Student: The target is signal peptidase I from Hazenella coriacea: MSPNLDDGEIVVMKKAQGVERGEIIFFRSENYNYIKRVIGLPGDRLDLKGGRVYLNGSLLEERYLGQLDQIEIESIHVPKDHLFVLGDDRLNSIDSRHFGFIPIKNVEGIILQ

The starting design is an antibody Fv: VH: QVQLVQSGAEVKKPGSSVKVSCKASGGTFSSKRLSWVRQAPGQGLEWMGWIILTSGAPNYAQKFQGRVIITADESSNTAYMELNSLKSEDTAVYYCAKYASPSFIGGQATGTLSLDIWGQGTMVTVSS VL: DIVLTQTPLSLPVSLGDQASISCRSSQSLEHFFGISFLHWYLQKPGQSPKLLIYKASNRDSGVPDRFSGSGSGTDFTLKISRVEAEDLGVYFCSQTDHKYRVTFGAGTKLELK

A model of the two together, with the target as the first chain:
């Protein structure tokens, strides 16, 4: 019997294995579960222009995106031990643009795709 | 600053429909999301749904599902709210309101998800 | 469905009084970092609602410091330290959920005795 697994199957891993840019992470509050993509690592400079991410001045290739908002945010400096995260559905996501940087210690797992 | 300008007051008979427009102009409107909110005379605010102007994708409050149609014309930066099968209880002022654009200032997230700019309102009176 | 219950529904005051308005949510509104997307609006007679307080405790631009918001989770309070004539009208609390859907409290009418 083959597993009936699609893109919706989530394997949760502890963050002790480290976190890399572009990975999809799981973290939570008391009331909500969050699944977001890591866009910024400690020390990164980010700018959002027309909804596109510029990492240290260079356009980040984001093949996972659909339609974008026209958000303009400059001079995001990711602090030590923190991440900047965005949802792939940019128009509907509530993410670091609303609640700020995510401490790496709060990452509970990395979602395998 | 962004301004939301709505169409004028309407008087309607029961069983008919009304379509109210809301045009966004001026300033930078990066979120592109608008809500429709109504207020019956002497009553509170009631959320009806939202739309994203660029995608034309709406989301409706359960109470209005099946009666409300929210649409957008991206080229004119205009949203429309159509309410069908009108009843006297639908007599209200109808507002459009925009969601605040997310931002990041001084290392702090400033995205609020609040309705920060409101249209002037459109009175819709349903009477026999 | 989230229900916001405001108390009192009518608040008669004299100018110069302190005023306090409660908003209780049927469910916790708390997101990561203790952030609640709970907002306060004032609707003056004959006008559209105007944002006063966002994310429970932050004053919108141009809102006088006699207005303060507090609370988290399920219980939220708006206080006016010294009521002025321009503060009269109806106050609404509101929440926005993770799908941008909005709920309003029933409103509190601040009016002269």
């Amino acid at each position: 019997m083959s597993p009936n697994l699609d893109d919706g199957e989530i394997v949760v891993m502890k963050k002790a294995q480290g976190v890399e840019r572009g990975e999809i992470i799981f973290f939570r509050s008391e009331n909500y579960n969050y699944i977001k993509r890591v866009i910024g690592l400690p020390g990164d400079r980010l700018d959002l222009k027309g909804g596109r991410v510029y990492l240290n001045g260079s356009l980040l290739e984001e093949r996972y995106l659909g339609q974008l908002d026209q958000i303009e945010i400059e001079s995001i400096h990711v602090p030590k031990d923190h991440l900047f995260v965005l949802g792939d559905d940019r128009l509907n996501s509530i993410d670091s643009r609303h609640f700020g940087f995510i401490p790496i210690k709060n990452v509970e797992g990395i979602i395998l795709q | 600053q962004v301004q939301l300008v709505q169409s004028g007051a309407e008087v309607k008979k029961p069983g008919s429909s009304v379509k109210v427009s809301c045009k966004a102009s001026g300033g930078t409107f990066s979120s592109k999301r608008l809500s429709w909110v109504r207020q019956a005379p002497g009553q509170g605010l009631e959320w009806m749904g939202w739309i994203i102007l660029t995608s034309g994708a709406p989301n409706y409050a359960q109470k209005f599902q099946g009666r409300v149609i929210i649409t957008a014309d991206e080229s004119s930066n205009t949203a429309y709210m159509e309410l069908n099968s009108l009843k006297s209880e639908d007599t209200a002022v109808y507002y459009c309101a925009k969601y605040a654009s997310p931002s990041f200032i001084g290392g702090q997230a400033t995205g609020t998800l609040s309705l920060d700019i409101w249209g002037q309102g459109t009175m819709v009176t349903v009477s026999s | 469905d989230i229900v916001l219950t405001q108390t009192p529904l009518s608040l008669p005051v004299s100018l110069g009084d302190q005023a306090s308005i409660s908003c209780r949510s049927s469910q916790s509104l708390e997101h990561f970092f203790g952030i609640s997307f709970l907002h306060w609006y004032l609707q003056k007679p004959g006008q559209s609602p105007k944002l006063l307080i966002y994310k429970a405790s932050n004053r919108d631009s141009g809102v006088p410091d006699r207005f303060s918001g507090s609370g988290s989770g399920t219980d939220f309070t708006l206080k006016i330290s010294r009521v002025e004539a321009e503060d009269l009208g109806v106050y609404f609390c509101s929440q926005t959920d993770h799908k941008y859907r909005v709920t309003f409290g029933a409103g509190t009418k601040l009016e002269l005795k």

How does it sit?

Tutor: All structures and binding changes here are computed predictions, not laboratory measurements. H: and L: mark the binder's heavy and light chains, target residues have no prefix, and numbering is sequential along each chain.

CDR-H3 lies along the helix containing R97, H98 and F99, with H:F104 reaching I73, I76, F84 and F101. In CDR-L1, L:F32 nestles among F27, Y34, I102 and P103. H:R33 in CDR-H1 hydrogen-bonds to N92 and the L91 backbone.

Student: Does the first step, H:S30→V, improve binding?

Tutor: No, predicted binding is neither better nor worse, so the start remains the running best. Both side chains rest against Q70 and I71. A backbone hydrogen bond to Q70 disappears, apparently at little cost.

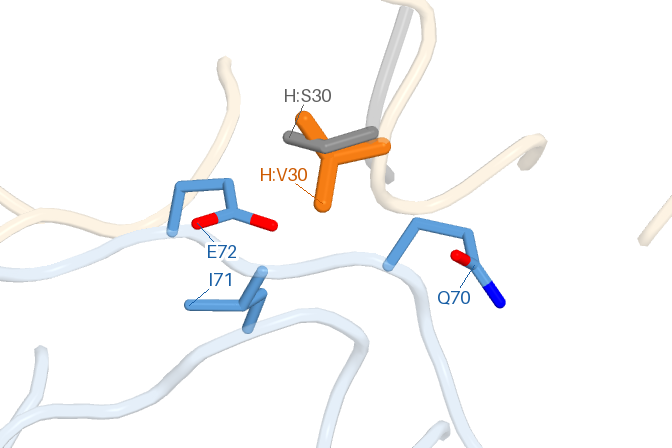
H:S30→V beside Q70 and I71, with the old side chain gray, the new one orange and target residues blue. Dashes in these pictures mark polar contacts in a single prediction; the discussion ignores those that don't recur across predictions.

Student: Do H:I52→V, H:P102→I and H:Q108→G make the binder stickier?

Tutor: No, it is predicted to be far less sticky. Beforehand, H:I52 touches L91, H:P102 touches I71 and H98, and H:Q108 has no stable contact. The variant cannot be placed reliably, so the cause is unclear.

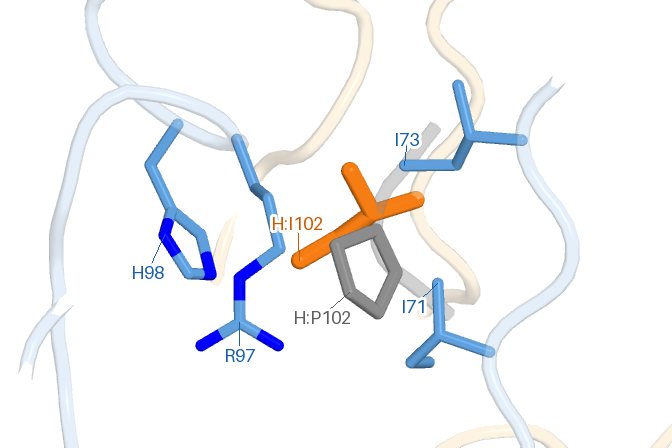
H:P102→I laid onto the earlier pose, near I71, I73, R97 and H98.

Student: Could H:T54→N, H:F104→L, H:G111→S and L:L29→Y boost binding?

Tutor: No, predicted binding falls sharply, leaving no trustworthy pose. Originally H:T54 and H:G111 hydrogen-bond to Q67 and R97 respectively, while L:L29 has no steady partner. Shrinking H:F104 may underfill its hydrophobic patch, but that substitution is not isolated.

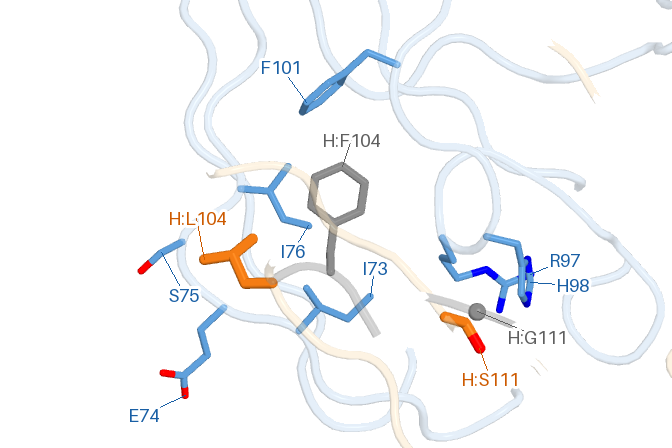
H:F104→L and H:G111→S with I73, I76, R97 and F101.

Student: True or false: H:S31→T, H:L113→D, L:F32→R and L:Y100→N change binding very little.

Tutor: False; modelled binding deteriorates greatly, and the pose is uncertain. H:S31 has no regular contact to lose, but H:L113 covers I94 and H98, and L:Y100 covers N92 and I94. Charges replacing H:L113 and L:F32 are plausibly costly to bury against such hydrophobic surfaces.

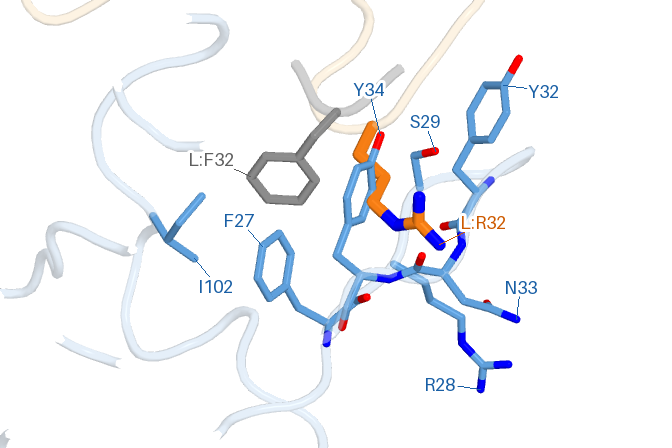
L:F32→R laid onto the earlier pose, among F27, R28, Y34 and I102.

Student: Is the variant with H:S31→N, H:T54→S and H:G107→N an improvement?

Tutor: Yes, a predicted improvement, and it becomes the running best. In CDR-H3, H:N107 lies against F101, which glycine only grazes. H:N31 makes no lasting contact, and H:S54 loses the Q67 bond. The added packing may explain the gain, though the three arrive together.

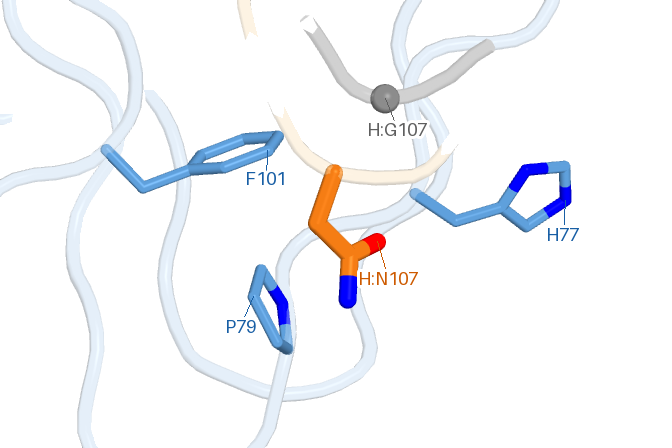
H:G107→N beside H77, P79 and F101.

Student: Does H:L34→I make it stickier?

Tutor: Yes, stickier in the prediction, and it is carried forward. Neither side chain steadily touches the target, but nearby H:N31 now meets D69 and L91 and bonds to the L68 backbone, while L:Y100 loses its bond to S93. The branched isoleucine may act indirectly by repositioning CDR-H1.

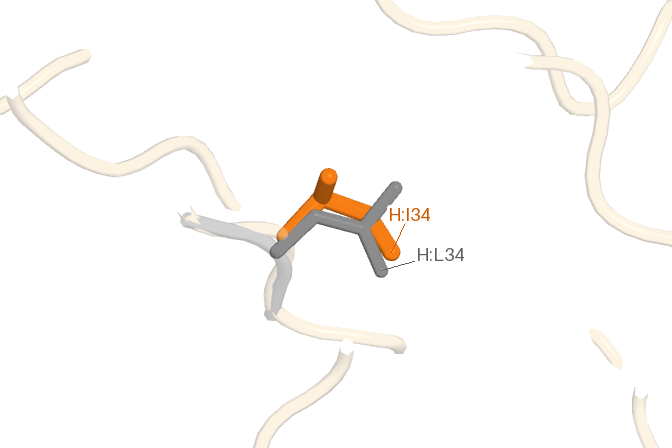
H:L34→I, with the old binder laid onto the new pose and no target residue close enough to draw.

Student: Could H:R33→L, H:S103→G and H:N107→P strengthen binding?

Tutor: No, they are expected to weaken it greatly, and no dependable pose emerges. In the running best, H:S103 only skims I73 and R97, while H:N107 now hydrogen-bonds to the H77 backbone. Proline cannot donate that bond, nor can leucine reproduce arginine's bonds to L91 and N92; either loss might matter.

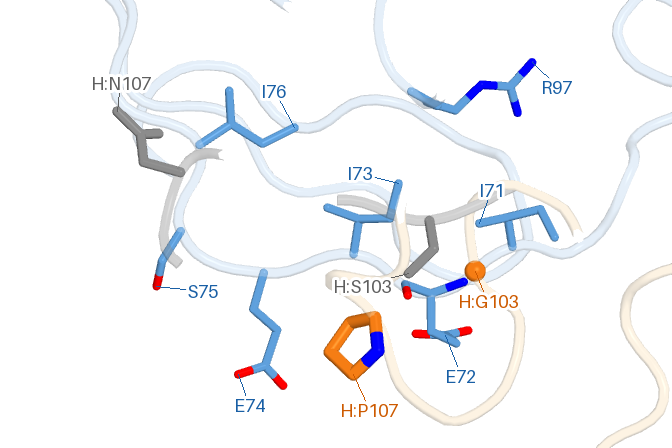
H:N107→P and H:S103→G laid onto the earlier pose, near I73, S75, I76 and R97.

Student: True or false: H:S30→N, H:S54→F and H:F104→L make little difference.

Tutor: False; computed binding is far worse. H:N30 gains hydrogen bonds to Q70, H:F54 trades a regained Q67 bond for contact with L91, and H:N31 loses its contacts. H:L104 keeps only I73 from phenylalanine's broad patch. Both variants with this leucine fare badly, suggesting that the ring matters, without proving it.

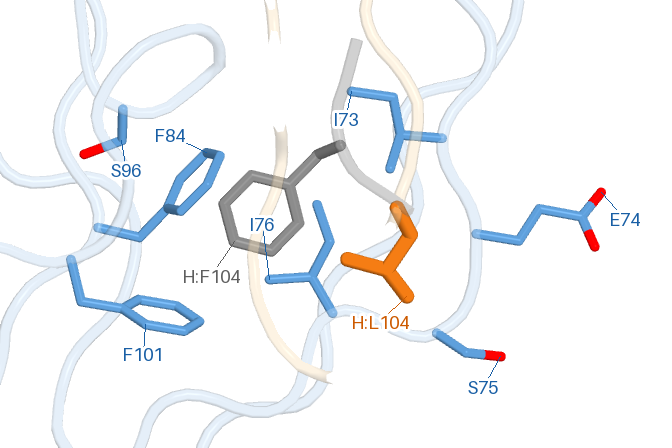
H:F104→L with I73, I76, F84, S96 and F101.

Student: Do H:F29→L, H:T110→E, L:F33→N and L:D60→A improve binding?

Tutor: Yes, predicted binding improves, and all four join the running best. Where L:F33 leans on F101 and P103, asparagine hydrogen-bonds to the backbones of F99 and F101. H:E110 brushes R97 just as threonine does, and the other two positions lack steady contacts. An amide may suit this stretch of backbone, though its contribution is not isolated.

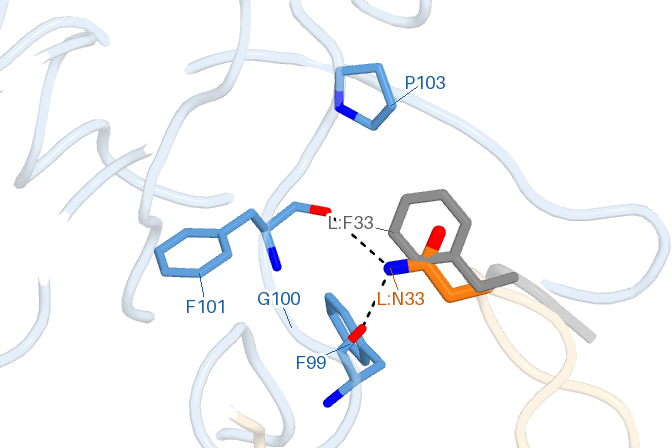
L:F33→N beside F99, G100, F101 and P103.

Student: Is the binder stickier with H:P102→T?

Tutor: No, it is modelled as less sticky. Threonine keeps R97 and H98 but loses I71, and H:F104 leaves S96, although L:Y100 recovers its S93 bond. Proline's rigid ring probably helps this loop span I71 and the helix.

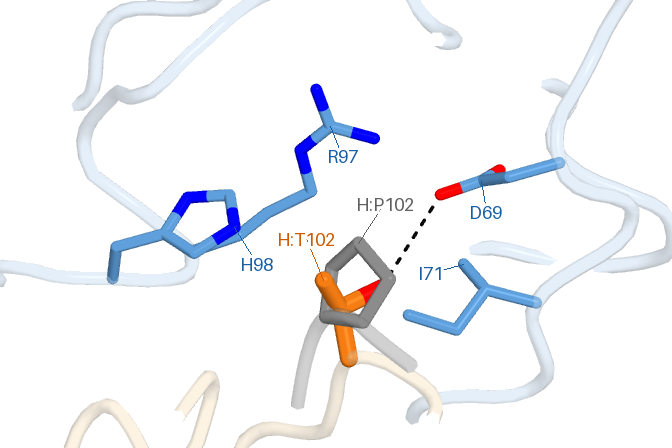
H:P102→T with D69, I71, R97 and H98.

Student: Could H:S101→L, H:N107→S, L:I35→L and L:Y100→R boost affinity?

Tutor: No, predicted affinity drops steeply. H:L101 loses a faint contact with I71, L:L35 retains F99, and H:S107 loses H77 and hardly reaches F101. L:R100 exchanges packing on N92 and I94 for hydrogen bonds to N92, S93 and H98. These seemingly cannot offset the losses, which include H:R33's bond to N92 and H:A109's contact with F99.

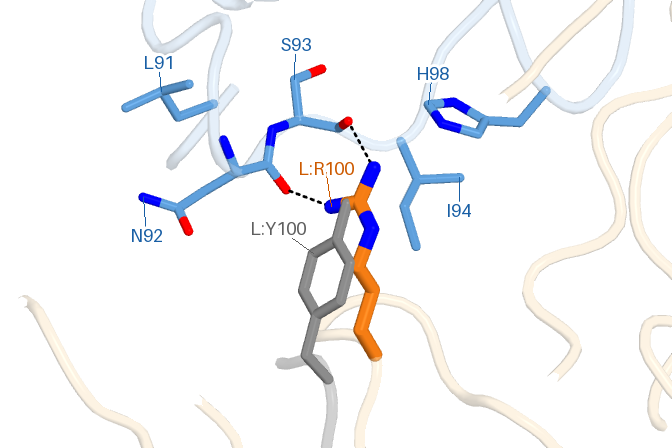
L:Y100→R beside N92, S93, I94 and H98.

Student: True or false: compared with the running best, H:A109→S changes binding very little.

Tutor: False; predicted binding deteriorates greatly. Alanine's methyl sits against H98 and F99, whereas serine bonds to the backbones of R97 and H98. Elsewhere, H:R33 swaps its N92 bond for a salt bridge with D69, and H:P102 leaves H98 for I73. The hydroxyl seems to unsettle a snug nonpolar fit.

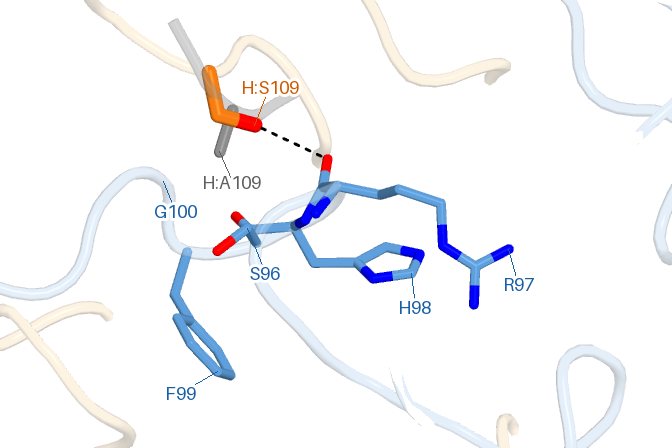
H:A109→S with R97, H98 and F99.

Student: Does H:N107→P alone represent an improvement?

Tutor: No, a large predicted regression. The hydrogen bond and packing with H77 vanish, F101 is scarcely touched, and L:H31 loses its bond to Y34. This points to a role for asparagine's amide, although proline may also distort the loop.

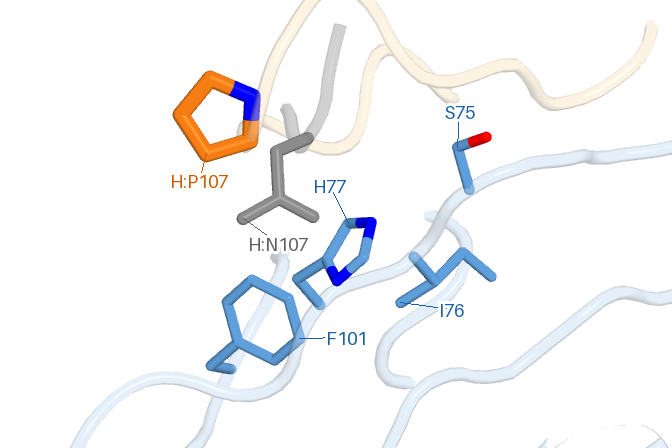
H:N107→P near I76, H77 and F101.

Student: Do H:N107→V, H:G111→Q, L:H31→L and L:H98→Y make it stickier?

Tutor: No, far less sticky by prediction, with no reliable placement. In the running best, both light-chain histidines touch Y32, and H:G111 bonds backbone to backbone with R97. Valine and leucine lack polar groups for the bonds to H77 and Y34, which may contribute.

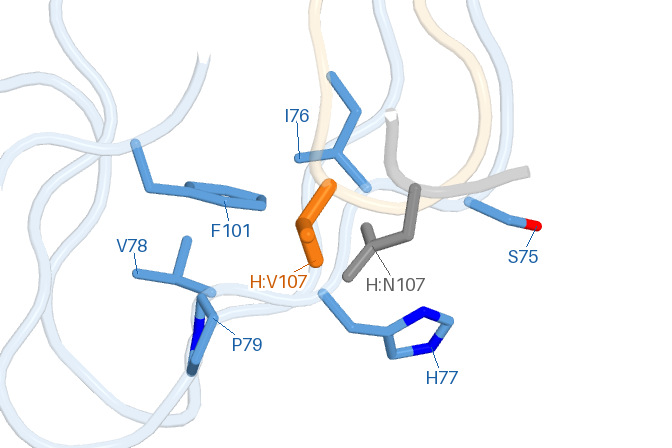
H:N107→V laid onto the earlier pose, near H77, P79 and F101.

Student: Could H:I52→R, H:S101→D, H:N107→T and L:N33→Q boost binding?

Tutor: No, computed binding is much weaker, and the pose shifts. H:R52 leaves L91, H:D101 has no stable partner, and H:T107 gives up H77 for H82 and a backbone bond with F101. L:Q33 loses asparagine's bonds to F99 and F101, so amide reach may matter, though the shift obscures individual effects.

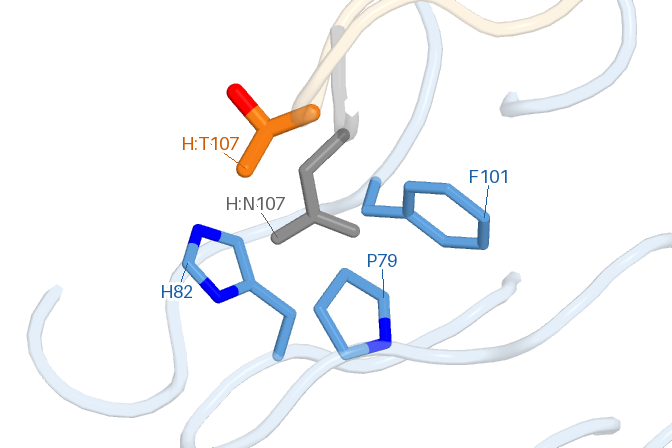
H:N107→T near P79, H82 and F101, with the old binder laid onto the new pose.

Student: Which design is best overall?

Tutor: The one carrying H:F29→L, H:S31→N, H:L34→I, H:T54→S, H:G107→N, H:T110→E, L:F33→N and L:D60→A. It is predicted to bind far better than the start, with a confidently modelled interface.

Its sequence is: VH: QVQLVQSGAEVKKPGSSVKVSCKASGGTLSNKRISWVRQAPGQGLEWMGWIILSSGAPNYAQKFQGRVIITADESSNTAYMELNSLKSEDTAVYYCAKYASPSFIGNQAEGTLSLDIWGQGTMVTVSS VL: DIVLTQTPLSLPVSLGDQASISCRSSQSLEHFNGISFLHWYLQKPGQSPKLLIYKASNRASGVPDRFSGSGSGTDFTLKISRVEAEDLGVYFCSQTDHKYRVTFGAGTKLELK

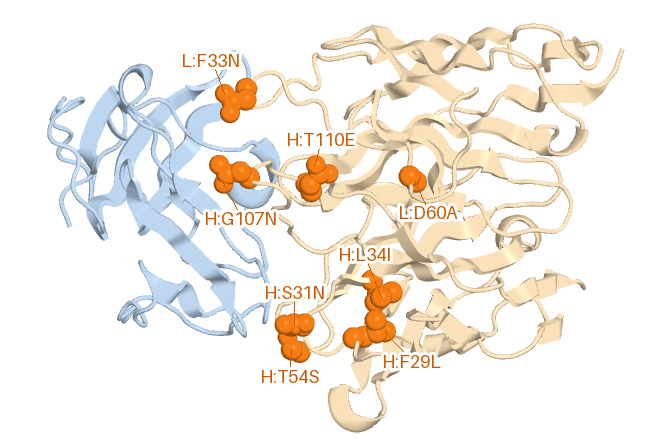
The final complex, with the target pale blue, the binder pale orange and side chains that differ from the start as orange spheres.

Student: What does this target want from a binder?

Tutor: The predictions favor aromatic rings at H:F104 and L:F32 for the hydrophobic patches around I76 and F27, and nonpolar packing along the helix from H:P102, a small H:A109 and H:L113. Around these, they favor asparagines at H:107 and L:33 to bond with target backbone, plus H:R33 and L:Y100 at the N92 loop.

Single substitutions give the clearest support for H:P102, H:N107, H:A109 and the indirectly acting H:I34; the rest is inferred from contacts and grouped substitutions. The predictions argue against shrinking or charging the hydrophobic anchors, placing proline at H:107, and assuming that extra hydrogen bonds will repay lost packing.